A tryptophan on a β-strand of the ribosomal silencing factor RsfS, from Alphaproteobacteria, marked the site studied here. Around it lay aliphatic and acidic strand residues, a loop and a helical patch. The starting binder was a helical miniprotein of 63 residues.

Target sequence: MLSLIKSTLEDDKAEDLVTIDLTDKTSLADHMVIATGSSSRRVAAMAEHIVEAIKDAGQGRASAEGTEQGDWVLVDTGDVIVHLFRPEVRAFYNIEEMWGVENPALKQQAARLY

Starting binder: PSAKELQEAVNRVAEENVPPGSPFAAMIKRRAKEVVESSLSESEKARRVMDLLGDLIPYIELQ

In silico complex, binder last:
Amino acid sequence: MLSLIKSTLEDDKAEDLVTIDLTDKTSLADHMVIATGSSSRRVAAMAEHIVEAIKDAGQGRASAEGTEQGDWVLVDTGDVIVHLFRPEVRAFYNIEEMWGVENPALKQQAARLY
Amino acid sequence: PSAKELQEAVNRVAEENVPPGSPFAAMIKRRAKEVVESSLSESEKARRVMDLLGDLIPYIELQ
């Protein structure tokens, strides 16, 4: 399941893909995947492509939240939770921090200051 | 407490501890609803929703 989700996002040209192992941290999921799409339309399309890929592979069911706005879209596959953001929205919410992982956009910004 | 009462608690905790109206809050609420609407026994529904509420505890403690 995880590799299918990652390859789907890579085929859709997702940016700054981060995978977080959630085993031993929560029972919500085994992994969290966070990626960036260049526009709200792209973010929503990426989410729908994941849902379709999971269904077509027969790997269970998936559901998407937030596709109408496309600023922050979540795909729940059960074992993997996928967060898809526009770039500025990802930096604003910085959800990677909740799991002890730095946001790539924030790291790049800090590195440029040195 | 009933599965329904636990669902209401899950919904409150999700909205209080993540951005209101966020996709994460929506996912949590949908998972609870799916358990409550399932064909599971009432005791099993309550247990699963209680487990979901427990998964939110780290978010409560970060507030």

All structures and binding effects were model predictions, and experiments might show otherwise. Each variant was compared with the reference, the best design up to that point.

## Variant 1: Pro23Phe

Pro23, in the binder's second helix, rested against the target's Glu65, Trp72 and Leu74. With phenylalanine there, predicted binding was reduced. No reliable pose emerged, so crowding by the larger ring was only a possible explanation.

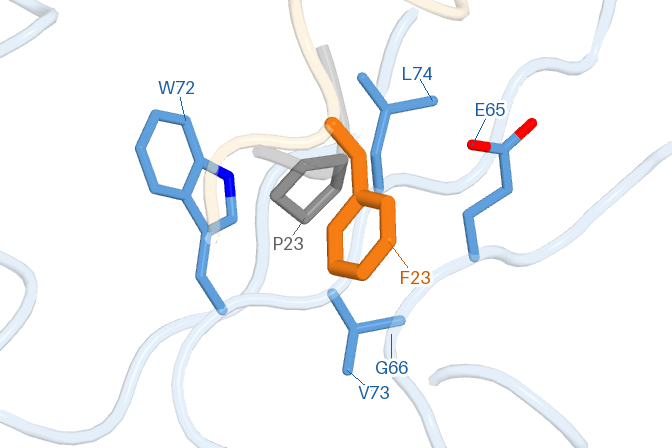
Pro23Phe, with the old side chain gray, the new one orange, and target residues including Glu65, Trp72 and Leu74 blue. Here and below, any dashes link polar atoms that lie close in one sampled model; some don't hold up in repeat predictions, and the text doesn't count them.

## Variant 2: Pro23Ile

Isoleucine replaced the same proline on the same strand surface. Predicted affinity was again lower, and the starting design remained the reference. The binding mode was uncertain, but the two results suggested that proline's compact shape or backbone constraint mattered more than hydrophobic bulk.

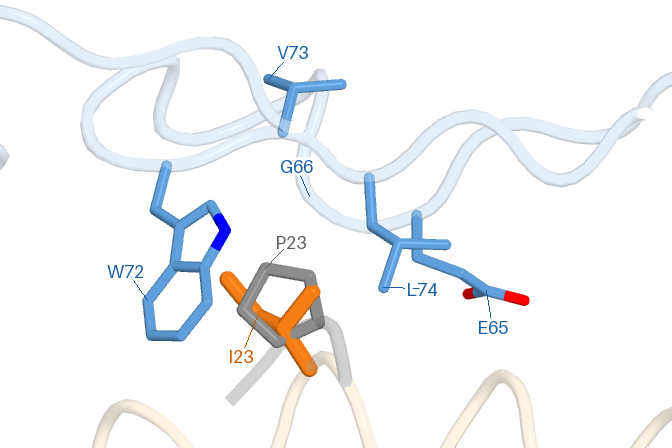
Pro23Ile beside target Glu65, Trp72 and Leu74.

## Variant 3: Ala26Glu, Ser39Asn, Ser41Pro and Ser43Asp

Binder Ala26 touched target Glu65, while the three serines made no lasting contact. Predicted binding was essentially unchanged, and the swaps were dropped. Glu26 still lay against Glu65 despite their like charges, and the other positions stayed clear of the target.

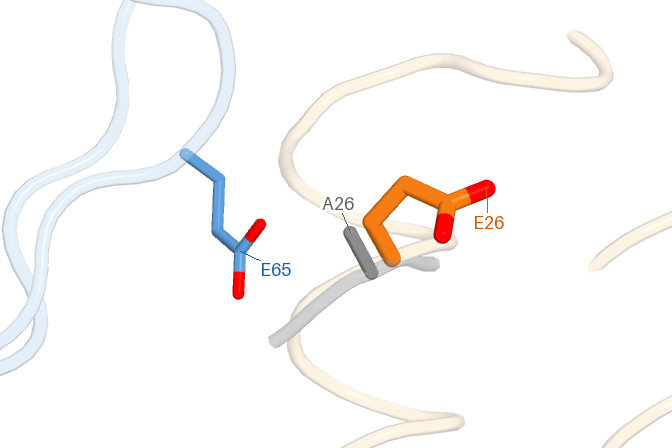
Ala26Glu beside target Glu65.

## Variant 4: Pro58Arg

Pro58, in the binder's third helix, had no steady partner on the target. Arginine was expected to enhance affinity, and this variant became the reference.

Arg58 lay against target Met98 and Trp99, its long side chain probably reaching a surface that proline could not. Losing a helical proline may also have helped. Elsewhere, binder Asp51 and Asp55 gained hydrogen bonds to target Ser27 and Thr26, respectively, while some packing near the start of the second helix was lost, so the benefit need not have been purely local.

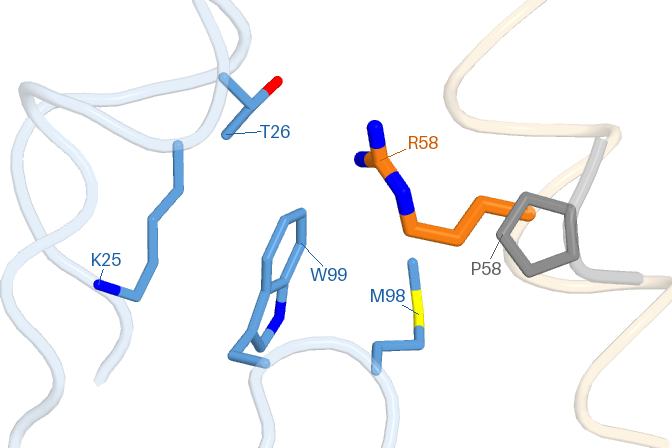
Pro58Arg near target Thr26, Met98 and Trp99, with the old binder superimposed on the new pose.

## Variant 5: Ser22Ile and Asp51Asn

Ser22, in a binder loop, only grazed target Trp72, and Asp51 was hydrogen-bonded to target Ser27. The pair brought a predicted gain and was carried forward. Ile22 settled against the target's Trp72 and Tyr93, while Asn51 kept the hydrogen bond. Nonpolar contact with the aromatic rings was the likelier cause, although neither swap was tested alone.

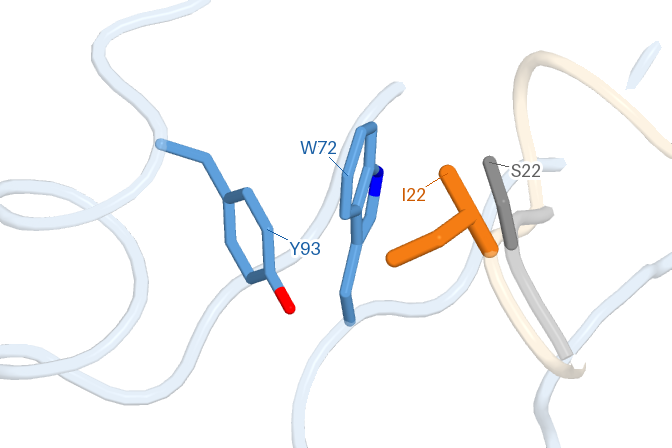
Ser22Ile beside target Trp72 and Tyr93.

## Variant 6: Arg31Tyr

Binder Arg31 formed a salt bridge with target Asp76 and hydrogen bonds to the target backbone at Leu28 and Gly78. Tyrosine caused a large predicted loss. It touched Leu28 and hydrogen-bonded to Asp76, but the backbone bonds disappeared and neighboring packing shifted. A neutral hydroxyl apparently could not replace a charged group with several hydrogen-bond donors.

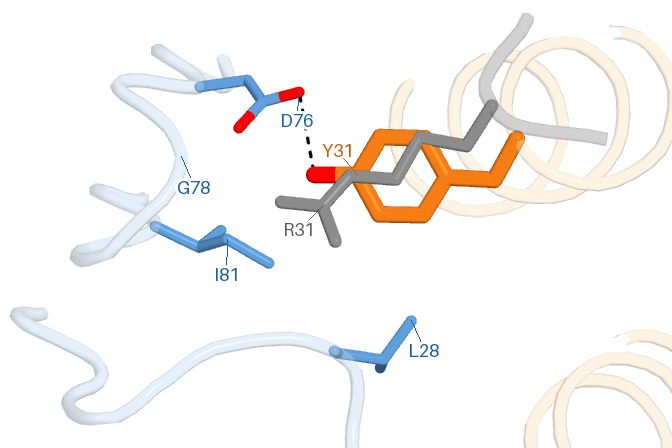
Arg31Tyr among target Leu28, Asp76, Gly78 and Ile81.

## Variant 7: Arg31Trp and Tyr59Val

The arginine that bridged to target Asp76 was replaced along with binder Tyr59, which contacted target Trp72, Ile95 and Met98. Predicted affinity was far lower, and the binder could not be placed with confidence. Losing either the salt bridge or the ring's reach could have contributed.

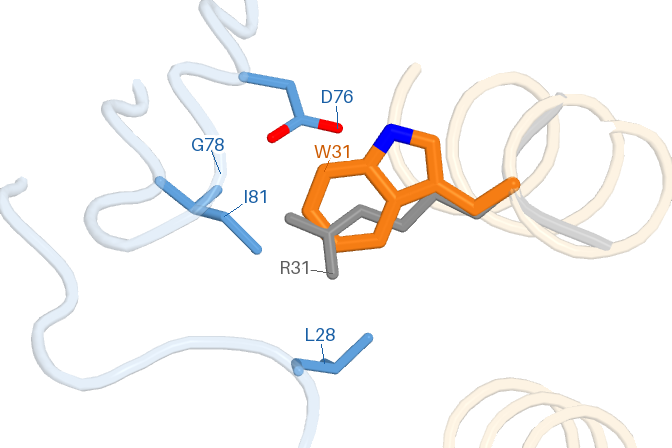
Arg31Trp superimposed on the earlier pose, near target Leu28, Asp76 and Gly78.

## Variant 8: Ala26Gln

Glutamine replaced the binder alanine next to target Glu65. Predicted binding hardly moved, and alanine was retained. The longer side chain kept that contact and found no new partner, which probably explained the indifference.

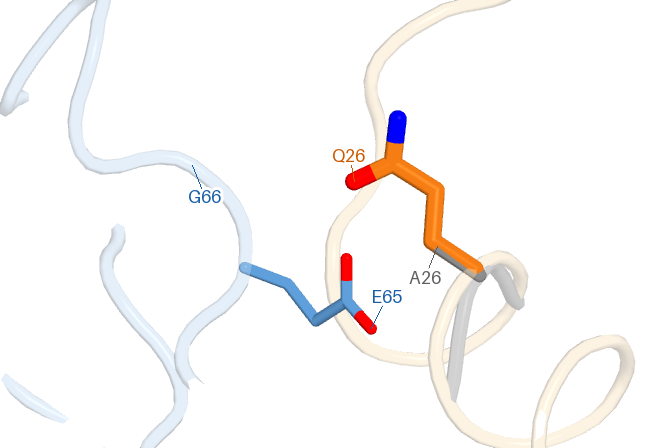
Ala26Gln beside target Glu65 and Gly66.

## Variant 9: Met27Leu

Met27, in the binder's second helix, lay across target Leu28, Leu74, Asp76 and Ile81. The swap was expected to reduce affinity. Leu27 kept the strand contacts but missed Leu28, which other binder residues now touched, and binder Asn51 lost its bond to target Ser27. Flexible, unbranched methionine seemed to fit this surface better.

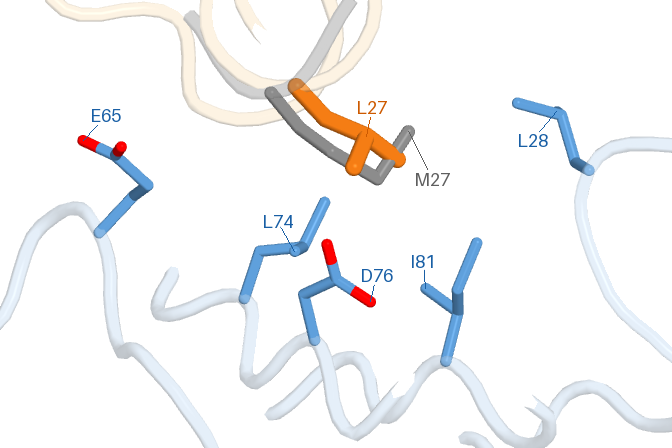
Met27Leu among target Leu28, Leu74, Asp76 and Ile81.

## Variant 10: Ile22Trp, Phe24Asn, Arg30Lys and Arg31Val

Binder Ile22 touched target Trp72 and Tyr93, and Phe24 sat among target Leu28, Trp72, Leu74 and Met98. Both arginines paired with target Asp76, and Arg30 also with Glu65. Predicted binding was sharply reduced. No dependable pose remained, and with nonpolar packing and charge pairing altered together, no single swap could be blamed.

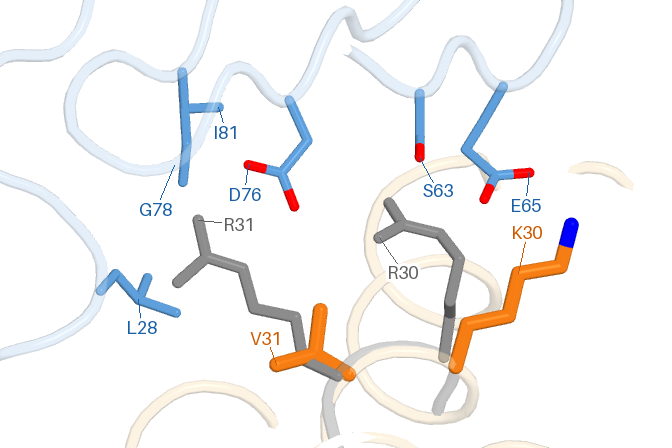
Arg30Lys and Arg31Val superimposed on the earlier pose, near target Leu28, Glu65 and Asp76.

## Variant 11: Ala26Glu, Asn51Asp, Arg58Lys and Leu62Ser

On the target, Glu65 met binder Ala26, Ser27 met Asn51, Met98 and Trp99 met Arg58, and Glu97 and Met98 met Leu62. The four swaps left predicted affinity about the same and were not kept. Lys58 preserved arginine's packing and added a hydrogen bond to the Met98 backbone, Ser62 lost Glu97, and the other two held their partners. Small effects may have cancelled.

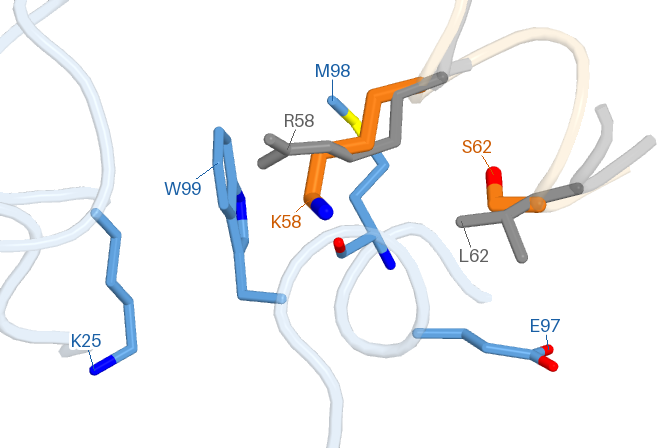
Arg58Lys and Leu62Ser beside target Glu97, Met98 and Trp99.

## Variant 12: Arg30His and Tyr59Ile

Binder Arg30 bridged target Glu65 and Asp76, while Tyr59 leaned on target Trp72, Ile95 and Met98. A large predicted loss followed, with no trustworthy pose. Short, mostly neutral histidine was unlikely to span both carboxylates, though removing the aromatic ring at position 59 may also have mattered.

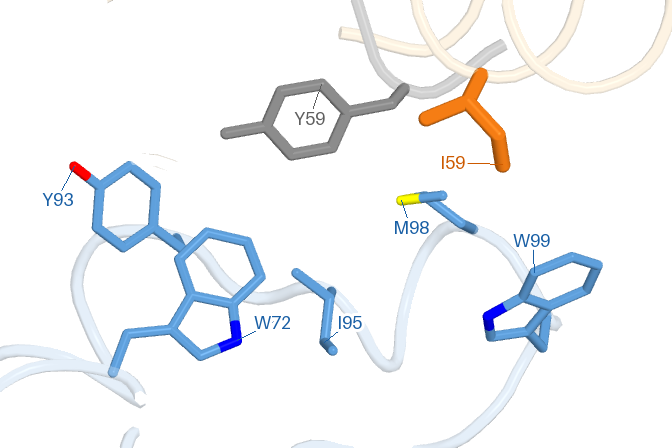
Tyr59Ile among target Trp72, Ile95 and Met98.

## Variant 13: Gln7Leu, Ser41Pro, Asp55Asn and Tyr59Phe

Binder Gln7 and Ser41 lacked stable target contacts, Asp55 hydrogen-bonded to target Thr26, and Tyr59 occupied the patch around target Met98. Predicted binding was improved, and all four swaps entered the reference. Asn55 now rested on target Leu28, and Phe59 on Trp72 and Met98, while the other two remained off the interface. Shedding a charge and a hydroxyl beside nonpolar residues may have helped, but the contributions were not separated.

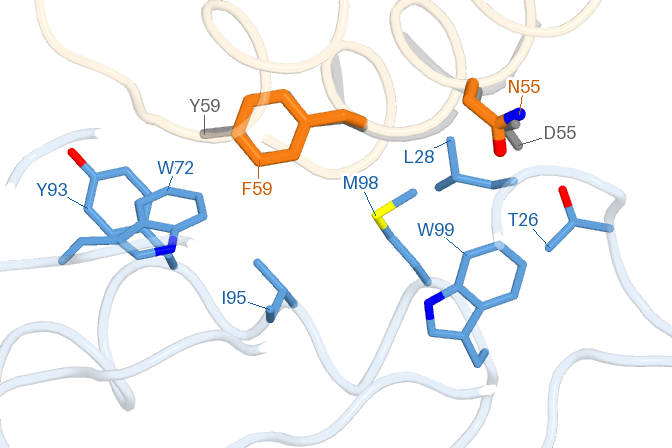
Tyr59Phe and Asp55Asn near target Thr26, Leu28, Trp72 and Met98.

## Variant 14: Asn51Thr

Asn51, in the binder's third helix, was hydrogen-bonded to target Ser27. Predicted affinity was higher with threonine, which was carried forward. Thr51 only brushed the target loop from Thr26 to Leu28, while binder Arg30 gained a hydrogen bond to target Ser63. The local contacts did not explain the gain, which may have been indirect.

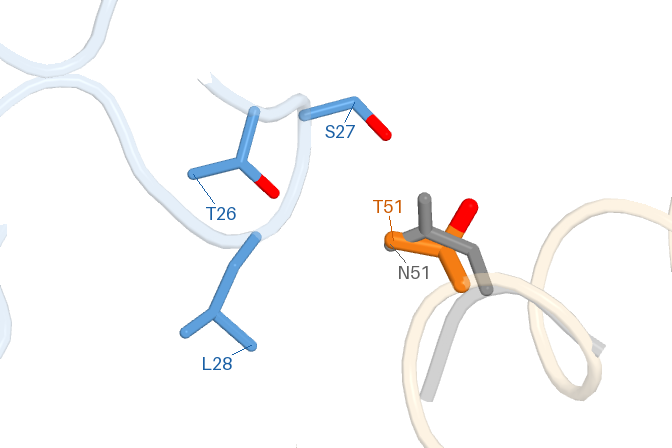
Asn51Thr beside target Thr26, Ser27 and Leu28.

## Variant 15: Arg30His, Thr51Asp, Leu62Phe and Gln63Val

Binder Arg30 engaged target Ser63, Glu65 and Asp76, and Thr51 skimmed the target loop. Binder Leu62 touched target Ile95 and Glu97, and binder Gln63 bonded to the backbone of target Tyr93. Together, the swaps were expected to reduce affinity greatly.

His30 scarcely reached the target and Val63 lost the backbone bond, although Asp51 bonded to target Ser27 and Phe62 spread over the helical patch. The missing salt bridges were a plausible cause, but Arg30His was never tested alone.

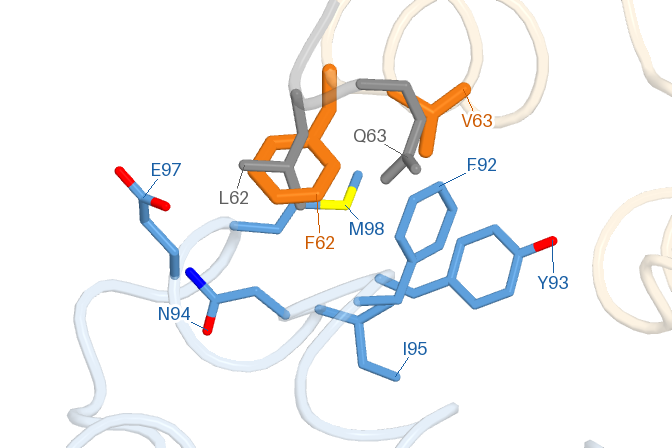
Leu62Phe and Gln63Val near target Tyr93, Ile95, Glu97 and Met98.

## Variant 16: Arg31His and Arg58Glu

Binder Arg31 held target Asp76 and the nearby backbone, while Arg58 lay on target Met98 and Trp99 and bonded to the Met98 backbone. Predicted binding fell steeply. His31 kept only a hydrogen bond to Asp76, and Glu58 made just glancing contact with Met98, suggesting that both regions had been weakened.

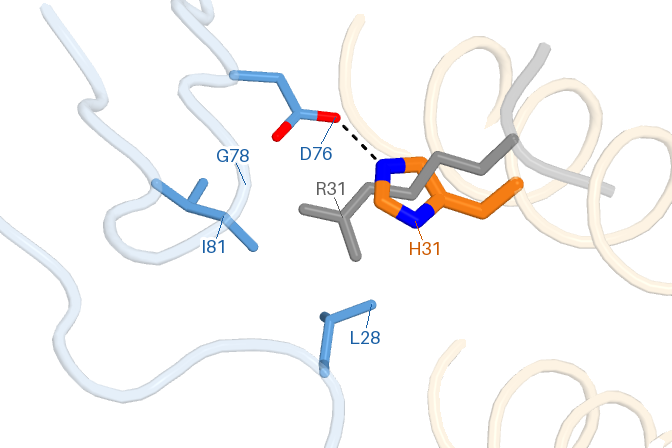
Arg31His among target Leu28, Asp76, Gly78 and Ile81.

## Variant 17: Ala26Leu

Leucine replaced the binder alanine facing target Glu65. There was no appreciable predicted gain or loss, and the reference stood. Like glutamate and glutamine, leucine simply kept that contact, as might be expected at a tolerant edge of the interface.

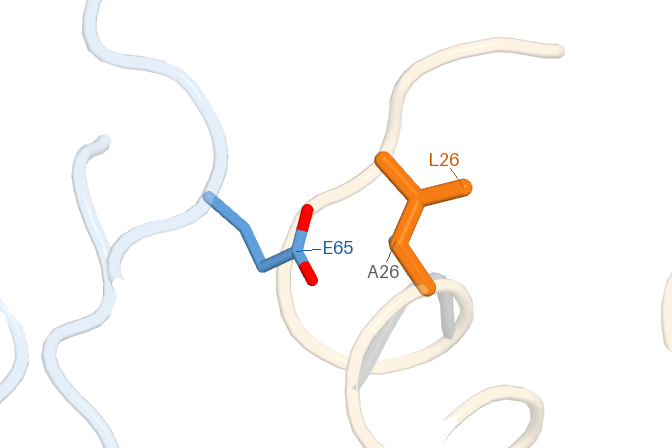
Ala26Leu beside target Glu65.

## Variant 18: Arg31His

This single swap replaced the arginine linking target Asp76 with the Leu28 and Gly78 backbone. Predicted affinity was much lower, and no pose was well supported. Histidine presumably lacked the necessary reach and charge, and it did not need Arg58Glu to produce a large predicted loss.

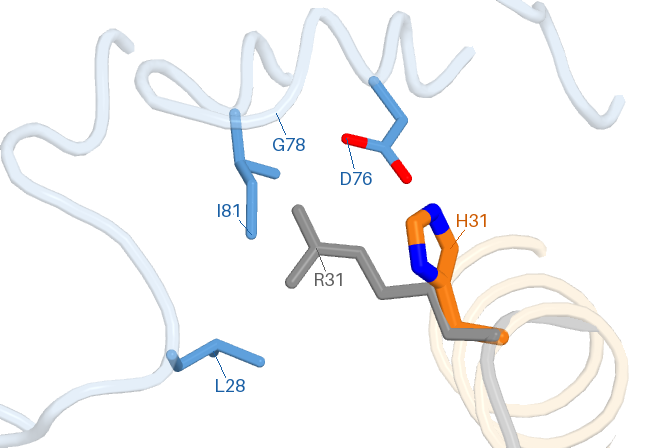
Arg31His superimposed on the earlier pose, near target Leu28, Asp76 and Gly78.

## What the predictions favored

Variant 14 was the best design overall, with predicted binding far better than at the start. It carried Gln7Leu, Ser22Ile, Ser41Pro, Asp51Thr (by way of asparagine), Asp55Asn, Pro58Arg and Tyr59Phe.

Final binder: PSAKELLEAVNRVAEENVPPGIPFAAMIKRRAKEVVESSLPESEKARRVMTLLGNLIRFIELQ

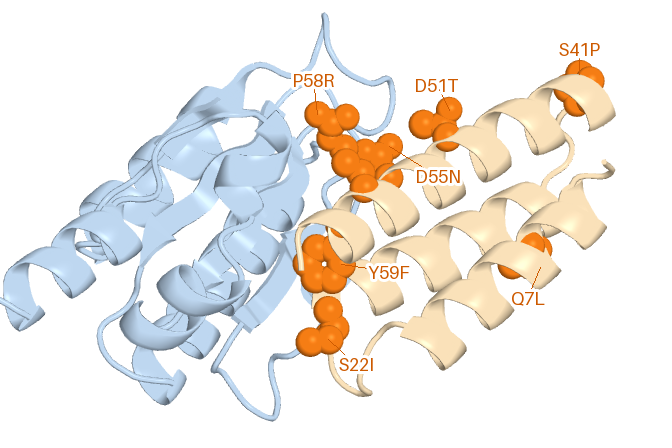
The final complex, with the target pale blue, the binder pale orange and side chains that differ from the start as orange spheres.

The predictions most clearly favored arginine at binder position 31, where it joined target Asp76 to backbone groups at Leu28 and Gly78. Arginine also appeared preferable at position 30, facing target Ser63, Glu65 and Asp76, though that evidence came only from combined swaps. Beside these charges, the favored binder covered target Trp72 and its nonpolar neighbors with Ile22, compact Pro23, aromatic Phe24 and Phe59, and flexible Met27. Target Met98 and Trp99 were suited by a long, basic side chain at position 58, either arginine or possibly lysine.

Binder position 26 tolerated varied side chains without benefit, and position 51 did not need its hydrogen bond. The predictions argued against replacing either arginine of the second helix, adding bulk at position 23 or putting leucine at position 27. Less certainly, they also disfavored an acid at position 58 and a branched aliphatic residue at position 59.